# A nanobody against a helix and loop of a UPF0102 protein

This site mixes grease and charge. A helix presents isoleucines and a tyrosine alongside a glutamate and a lysine, while a neighboring loop offers leucines and exposed backbone. A binder has to cover the nonpolar parts without stranding the polar ones. The target is UPF0102 protein A3D77_06570 from Candidatus Gottesmanbacteria. All structures and binding effects here come from a prediction model, not from experiments.

Target sequence: MNSPLLPHNLNLGSIGEEIASSYLQKKGFHIIDKNFRIRGGEIDLIGIWGKILIFIEVKTRIGDTFGPPEEAIDKRKLYHVTKSAEYYKLLHPHLPDTMRIDAVCISLKNDLTLEYINHYENVTG

Starting nanobody: DVQLQESGGGLVQAGGSLRLSCAASGSTSRFFIMGWWRQAPGKEREFVARIILGNDIELADSVKGRFTISIDSAENTLALQMNRLKPEDTAVYYCFALSVGNYWGQGTQVTVSS

Modelled complex:
Amino acid sequence: MNSPLLPHNLNLGSIGEEIASSYLQKKGFHIIDKNFRIRGGEIDLIGIWGKILIFIEVKTRIGDTFGPPEEAIDKRKLYHVTKSAEYYKLLHPHLPDTMRIDAVCISLKNDLTLEYINHYENVTG
Amino acid sequence: DVQLQESGGGLVQAGGSLRLSCAASGSTSRFFIMGWWRQAPGKEREFVARIILGNDIELADSVKGRFTISIDSAENTLALQMNRLKPEDTAVYYCFALSVGNYWGQGTQVTVSS
């Protein structure tokens, strides 16, 4: 078997999370956790910026088949991220009380070159 | 900042071989994809080969069985071994790396004569 990885078979989430983590770290975020899971929810990245605990949803698209990754930020997912964030803070009471949910949207072309990275602050407010 | 420099291009007879190298320099960067693209005169740049997350290799169908891609992580260099070259492989070959941005080398000419 020598099948190449196809774009839709590629672990797109893993590439997207690595790009997002590196991007945010260059912006001064301190990434403290990844892929926090509870029943009914998941948080892709968790970081600290100054005195703010920030929960990050990462959305990645290849090509234009499904529209921009920003269109995948929906209220139902953000609700579940919010509930997961509240639980995370409960488990880590020493972390900052000020919390925020951000999104990082990453668009790759079909040849896996980067089209853009956009960081959206406070997507639940 | 990241700078990519290709070497190893040149003129070769059909059926011959060339080895391209790409050296990365500049600020420390983690690369999530490294690879080779090429552009023939009058054509758009096209994918040749890449390594994804350091271990997953993809090759364009037109070069499978003839080209091999590898990374020397100790020297932070990317290599493309090109065997059984055809006139259709004539192009400028570009090194590419993806981190938080796209990084391209300046290109090296490969010319395959009949």

Numbering runs sequentially along each chain, without an antibody scheme. Each step mutates the template, meaning the best nanobody so far, and is compared with it.

## The Thr113 loop and the helix face

Step 1 is p.Phe96Ile, at a CDR3 residue that rests on the target's Thr113. The mutation is predicted to be severely damaging, and the model finds no reliable binding arrangement. The broad ring may supply support that a smaller, branched side chain cannot.

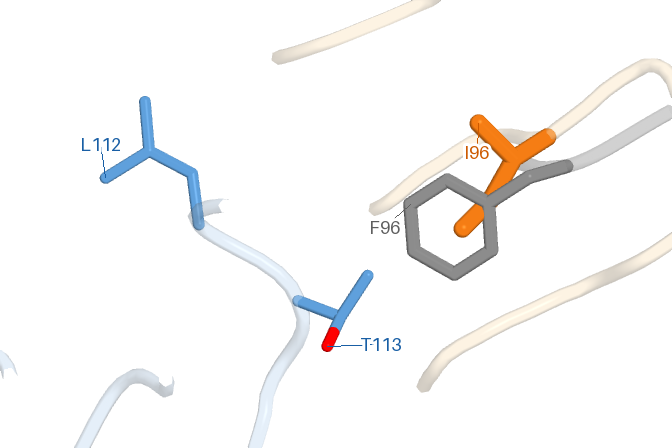
p.Phe96Ile near target Leu112 and Thr113, with the old side chain gray, the new one orange and target residues blue. Throughout, dashed lines are the polar contacts of just the one model drawn; the text counts only contacts that most of the models share.

Step 2, p.Val100Thr, alters a CDR3 valine lying against the target helix at Ser22, Tyr23 and Lys26. The variant is a better predicted binder and becomes the template. Threonine keeps the Ser22 and Tyr23 packing and hydrogen-bonds to Lys26, while a shift in pose brings binder Ile33 onto target Ile15. A hydroxyl on a valine-like shape plausibly suits this partly polar patch, though the shift may also contribute.

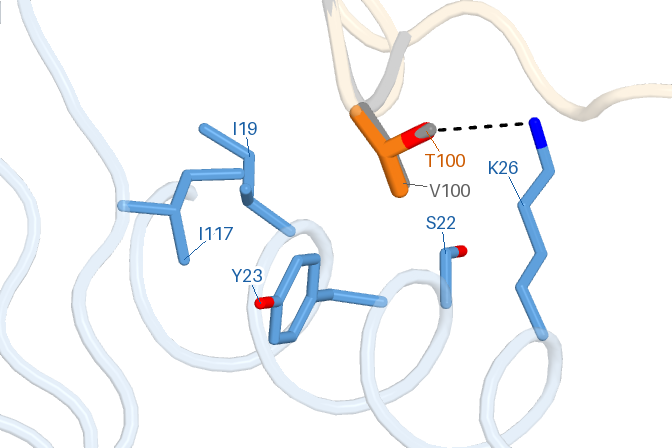
p.Val100Thr with target Ser22, Tyr23 and Lys26.

In step 3, p.Phe32His replaces a CDR1 ring that covers target Ile15, Glu18, Ile19 and Ser22. It is predicted to be tolerated, with no gain, so the template stays. Histidine hydrogen-bonds to Ser22 and the Glu18 backbone, but the pose moves, Ile15 loses packing and binder Thr100 loses its bond to Lys26. These changes may cancel.

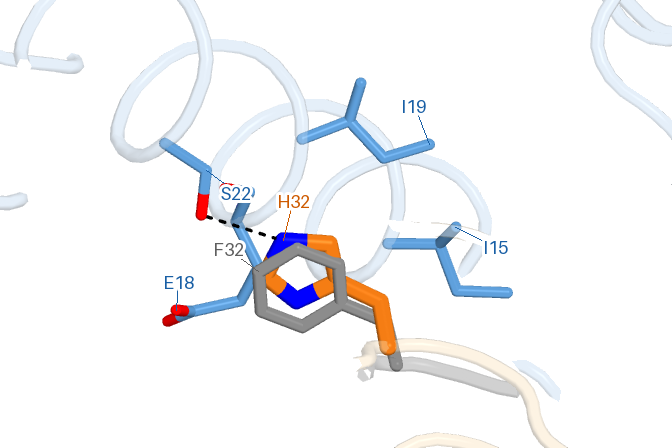
p.Phe32His with target Ile15, Glu18, Ile19 and Ser22.

Step 4, p.Thr100Asp, puts an acid where threonine bonds to target Lys26. Predicted binding is about the same, and threonine is kept. Aspartate forms a salt bridge with Lys26, and binder Tyr103 also bonds to that lysine in a shifted pose. The cost of stripping water from the charges may offset the pairing.

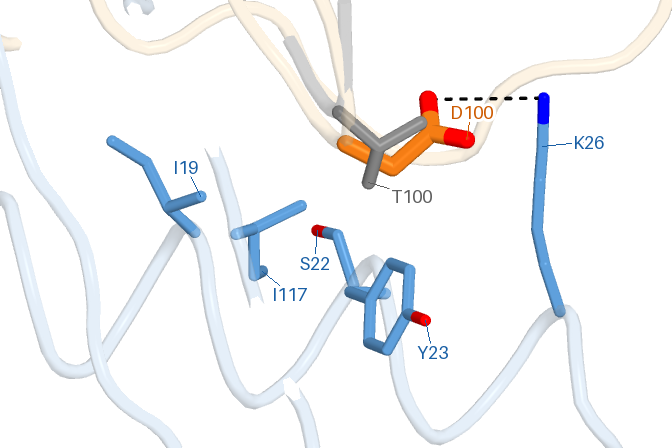
p.Thr100Asp with target Ser22, Tyr23 and Lys26.

## CDR3 between Lys26 and Leu114

Step 5 combines p.Arg50Glu, p.Asn102Arg and p.Tyr103Leu. In CDR2, Arg50 bonds to the backbone of target Asp111 and lies on Leu112. In CDR3, Asn102 contacts target Thr113 and Leu114 and bonds to the latter's backbone, while Tyr103 grazes Lys26. By the model, this variant is far less likely to bind, and it has no dependable pose. Disrupting the backbone hydrogen bonds is a plausible cause, but no single mutation can be blamed.

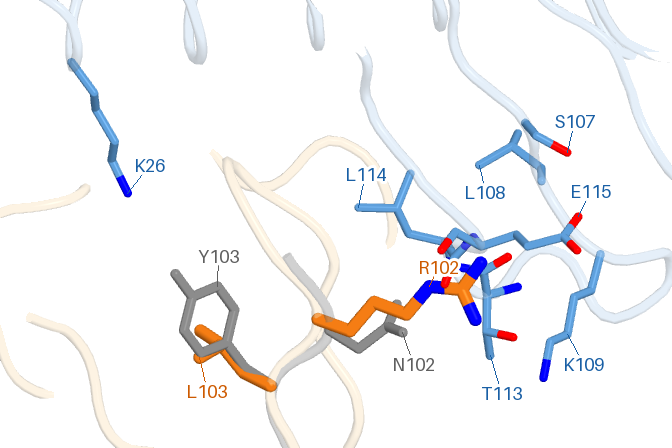
p.Asn102Arg and p.Tyr103Leu laid onto the template's pose, near target Lys26, Thr113 and Leu114.

Step 6 brings p.Ser29Gly in CDR1 together with p.Thr100Lys and p.Gly101Arg in CDR3. Ser29 brushes target Lys26, Thr100 bonds to it, and Gly101 skims Leu114. The set is computed to be strongly unfavorable, again without a trustworthy pose. Added positive charge near Lys26 could be repulsive, although the mutations are not tested separately.

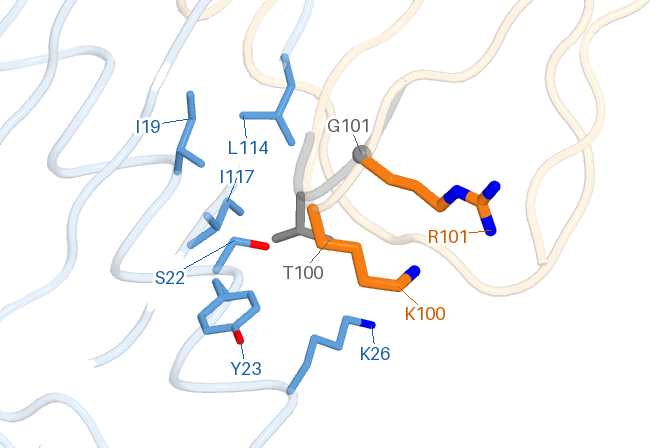
p.Thr100Lys and p.Gly101Arg with target Tyr23, Lys26 and Leu114.

Step 7 is p.Gly101Glu alone, at the glycine that skims target Leu114. It is predicted to improve binding and is carried forward. Glutamate makes no more contact than glycine, but the pose adjusts: binder Leu53 reaches target Ser14, and binder Arg30 moves away from the like charge of target Lys34. Negative charge near the basic end of the helix may help, though direct contacts do not explain the gain.

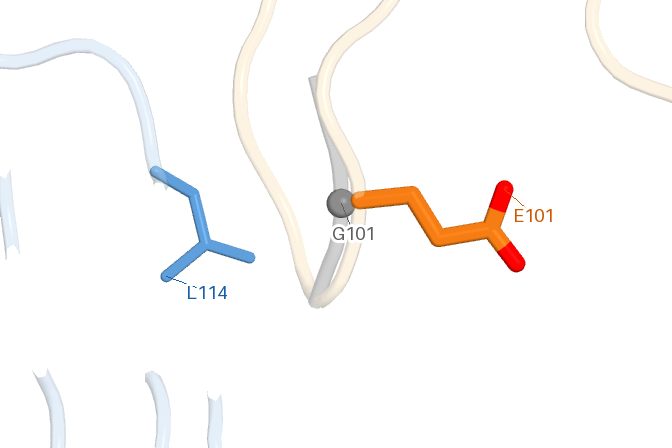
p.Gly101Glu beside target Leu114.

Step 8, p.Thr100Leu, removes the hydroxyl that bonds to target Lys26. The mutation is predicted to be tolerated but no better, leaving the template unchanged. Leucine spreads over target Ser22, Tyr23, Lys26 and Ile117, so wider packing can apparently substitute for the hydrogen bond.

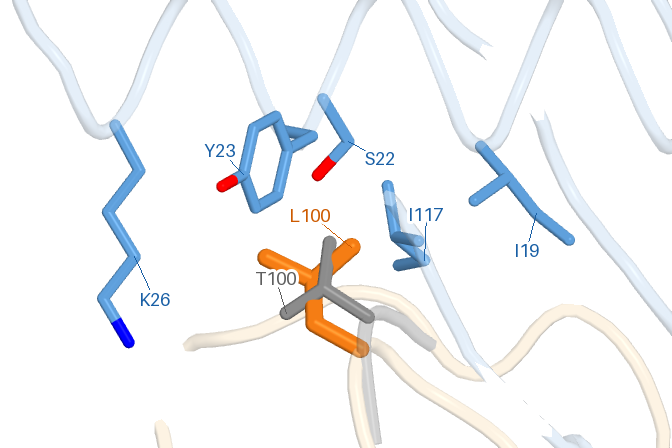
p.Thr100Leu with target Ser22, Tyr23, Lys26 and Ile117.

In step 9, p.Glu101Trp replaces the acid at the edge of target Leu114. The result is a much poorer predicted binder. The pose shifts, yet tryptophan still only grazes Leu114. It probably gives up a useful charge and adds bulk with nowhere to bury it.

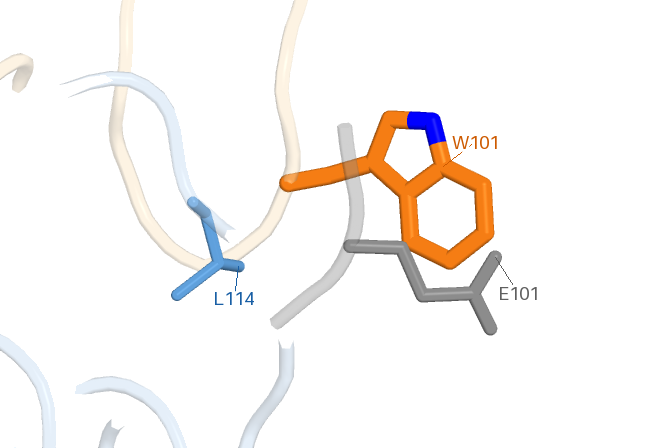
p.Glu101Trp beside target Leu114.

Step 10, p.Thr100Pro, revisits the threonine on target Ser22, Tyr23 and Lys26. It is predicted to impair binding. Proline packs on these and Ile19 without the hydrogen bond. Binder Trp37 gains contact with target Asp111 and Thr113, but binder Leu98 leaves target Leu114 and Leu53 leaves Ser14. Since leucine manages without the bond, proline's constrained backbone is the likelier problem.

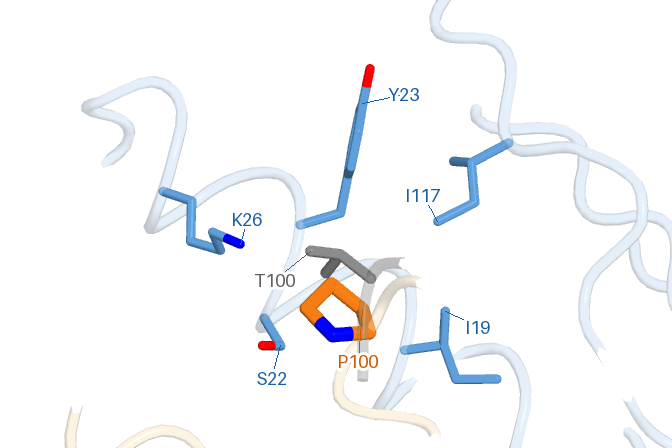
p.Thr100Pro with target Ile19, Ser22, Tyr23 and Lys26.

## The N-terminal segment and the helix flank

Step 11, p.Asp56Ile, changes a CDR2 residue hydrogen-bonded to target Asn11. The effect is computed to be neutral, and aspartate stays. Isoleucine makes only glancing contact with Asn11, suggesting that this peripheral bond is worth little.

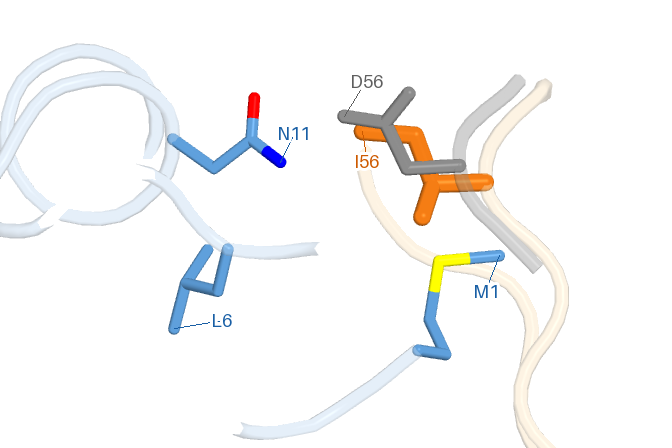
p.Asp56Ile with target Met1, Leu6 and Asn11.

Step 12 is p.Phe32Glu, at the ring now covering target Glu18, Ile19 and Ser22. The variant is about as likely to bind, by the model, and is not adopted. Glutamate retains packing and bonds to Ser22, but sits near the like-charged Glu18, whose salt bridge with binder Arg30 disappears. The new bond may compensate, and a ring seems unnecessary here.

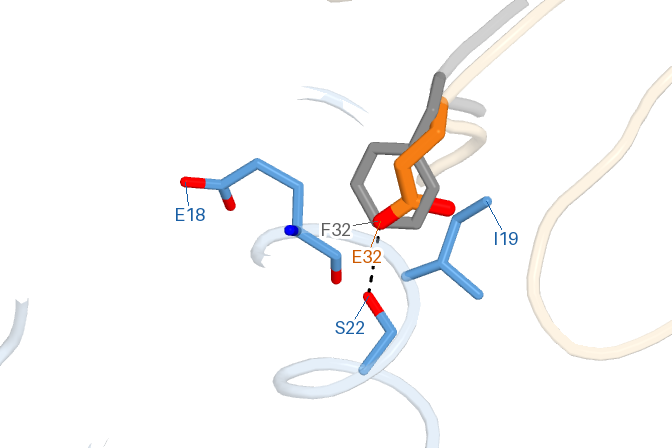
p.Phe32Glu with target Glu18, Ile19 and Ser22.

Step 13 joins p.Asp56Gln, p.Ser99Asp and p.Thr100Glu. Asp56 bonds to target Asn11, Ser99 in CDR3 brushes Ile19 and Lys26, and Thr100 bonds to Lys26. The combination is predicted to be tolerated, without displacing the template. Glu100 bonds to target Ser22 and forms a salt bridge with Lys26, while Gln56 and Asp99 touch only lightly. Binder Arg30 trades its Glu18 bridge for a position near the like-charged Lys26, perhaps erasing any benefit.

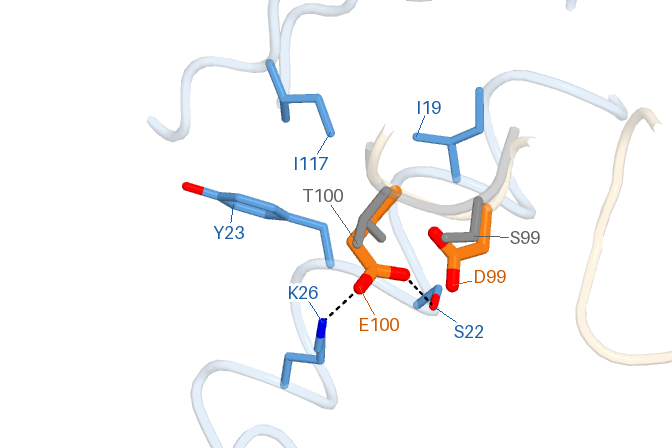
p.Thr100Glu and p.Ser99Asp with target Ile19, Ser22, Tyr23 and Lys26.

Step 14, p.Ser99Ile, enlarges the serine that brushes target Ile19 and Lys26. It is computed to be unfavorable. Isoleucine merely grazes Ile19, and the binder loses Arg30's bridge to Glu18 and Leu53's contact with Ser14. Branching next to the backbone may disturb the loop.

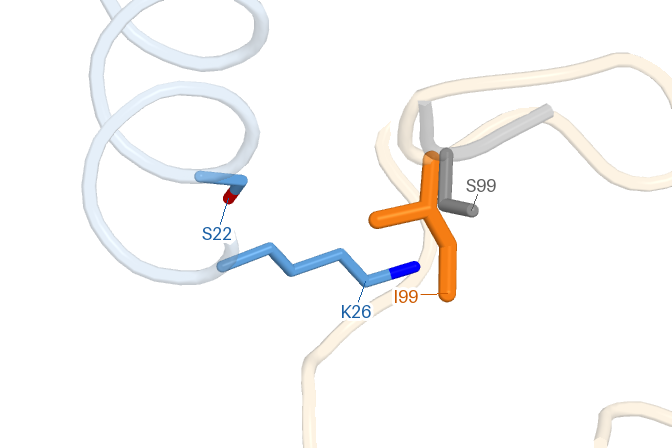
p.Ser99Ile near target Ser22 and Lys26.

Step 15 combines p.Phe32His, p.Gly54Arg and p.Glu58Gln. Phe32 covers target Glu18, Ile19 and Ser22, while neither CDR2 residue contacts the target consistently. The set is predicted to be advantageous and becomes the template. His32 again bonds to Ser22 and the Glu18 backbone, Gln58 skims target Leu5, Leu6, Pro7 and Leu112, and Arg54 finds no stable partner. Elsewhere, binder Glu101 pairs with Lys26 and Trp37 reaches Asp111 and Thr113, while Arg30 loses its bridge. Histidine alone was neutral on an earlier template, so the credit stays with the group.

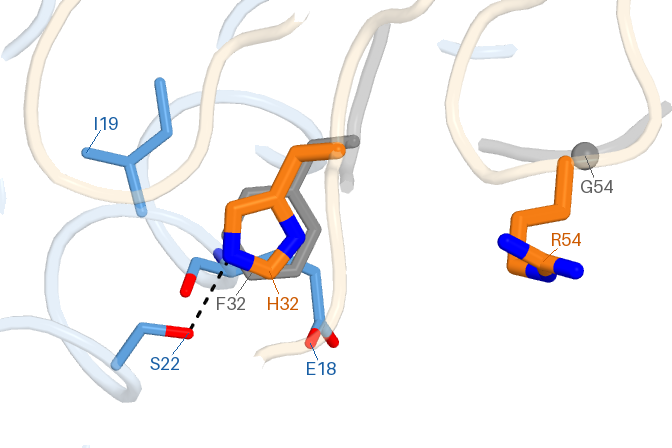
p.Phe32His and p.Gly54Arg with target Glu18, Ile19 and Ser22.

Step 16, p.Ser99Leu, changes a serine that now grazes only target Ile19. Predicted binding is essentially unchanged, and serine is retained. Leucine lightly touches Ile19 and Ser22, while binder Glu101 loses its bridge to Lys26. Leucine branches farther from the backbone than isoleucine and may fit more easily, though the templates differ.

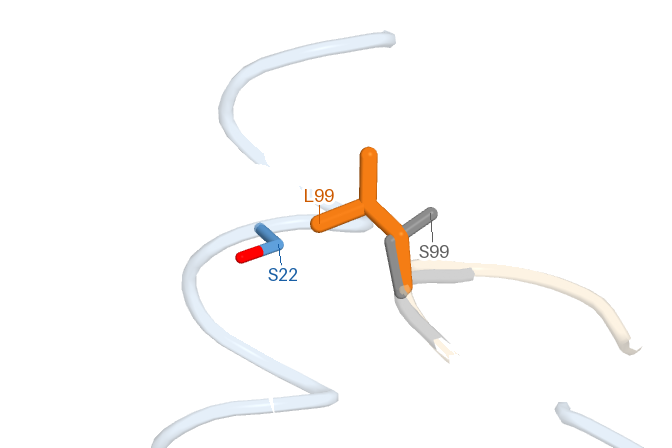
p.Ser99Leu beside target Ser22.

## The assembled interface

The best design is the step 15 nanobody, carrying p.Phe32His, p.Gly54Arg, p.Glu58Gln, p.Val100Thr and p.Gly101Glu. It is a far better predicted binder than the start, with a confidently modelled interface.

Final nanobody: DVQLQESGGGLVQAGGSLRLSCAASGSTSRFHIMGWWRQAPGKEREFVARIILRNDIQLADSVKGRFTISIDSAENTLALQMNRLKPEDTAVYYCFALSTENYWGQGTQVTVSS

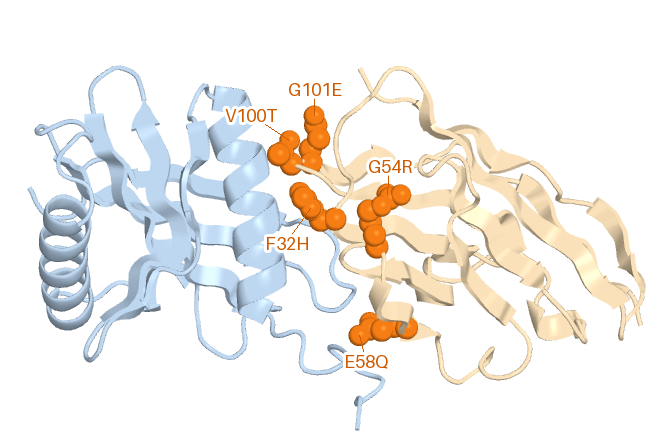
The final complex, with the target pale blue, the binder pale orange and side chains that differ from the start as orange spheres.

Along the target's Asp111 to Leu114 loop, the predictions favor keeping the binder's aromatic Phe96 on Thr113 and the backbone hydrogen bonds from Arg50 and Asn102, although the latter residues were changed only together. Binder Ile33, Trp37, Leu98 and Trp104 complete the packing there, while Ile52 and Leu53 cover target Leu10, Ser14, Ile15 and Glu18.

On the helix side, they favor threonine at binder position 100, with aspartate or leucine about as good, and glutamate at 101 within reach of target Lys26. Position 32 accepts phenylalanine, histidine or glutamate, and 56 is permissive. They argue against isoleucine at 96 or 99, proline at 100, tryptophan at 101 and, more tentatively, added positive charge near Lys26. A new salt bridge or hydrogen bond often leaves predicted binding unchanged, so each needs weighing against what moves elsewhere.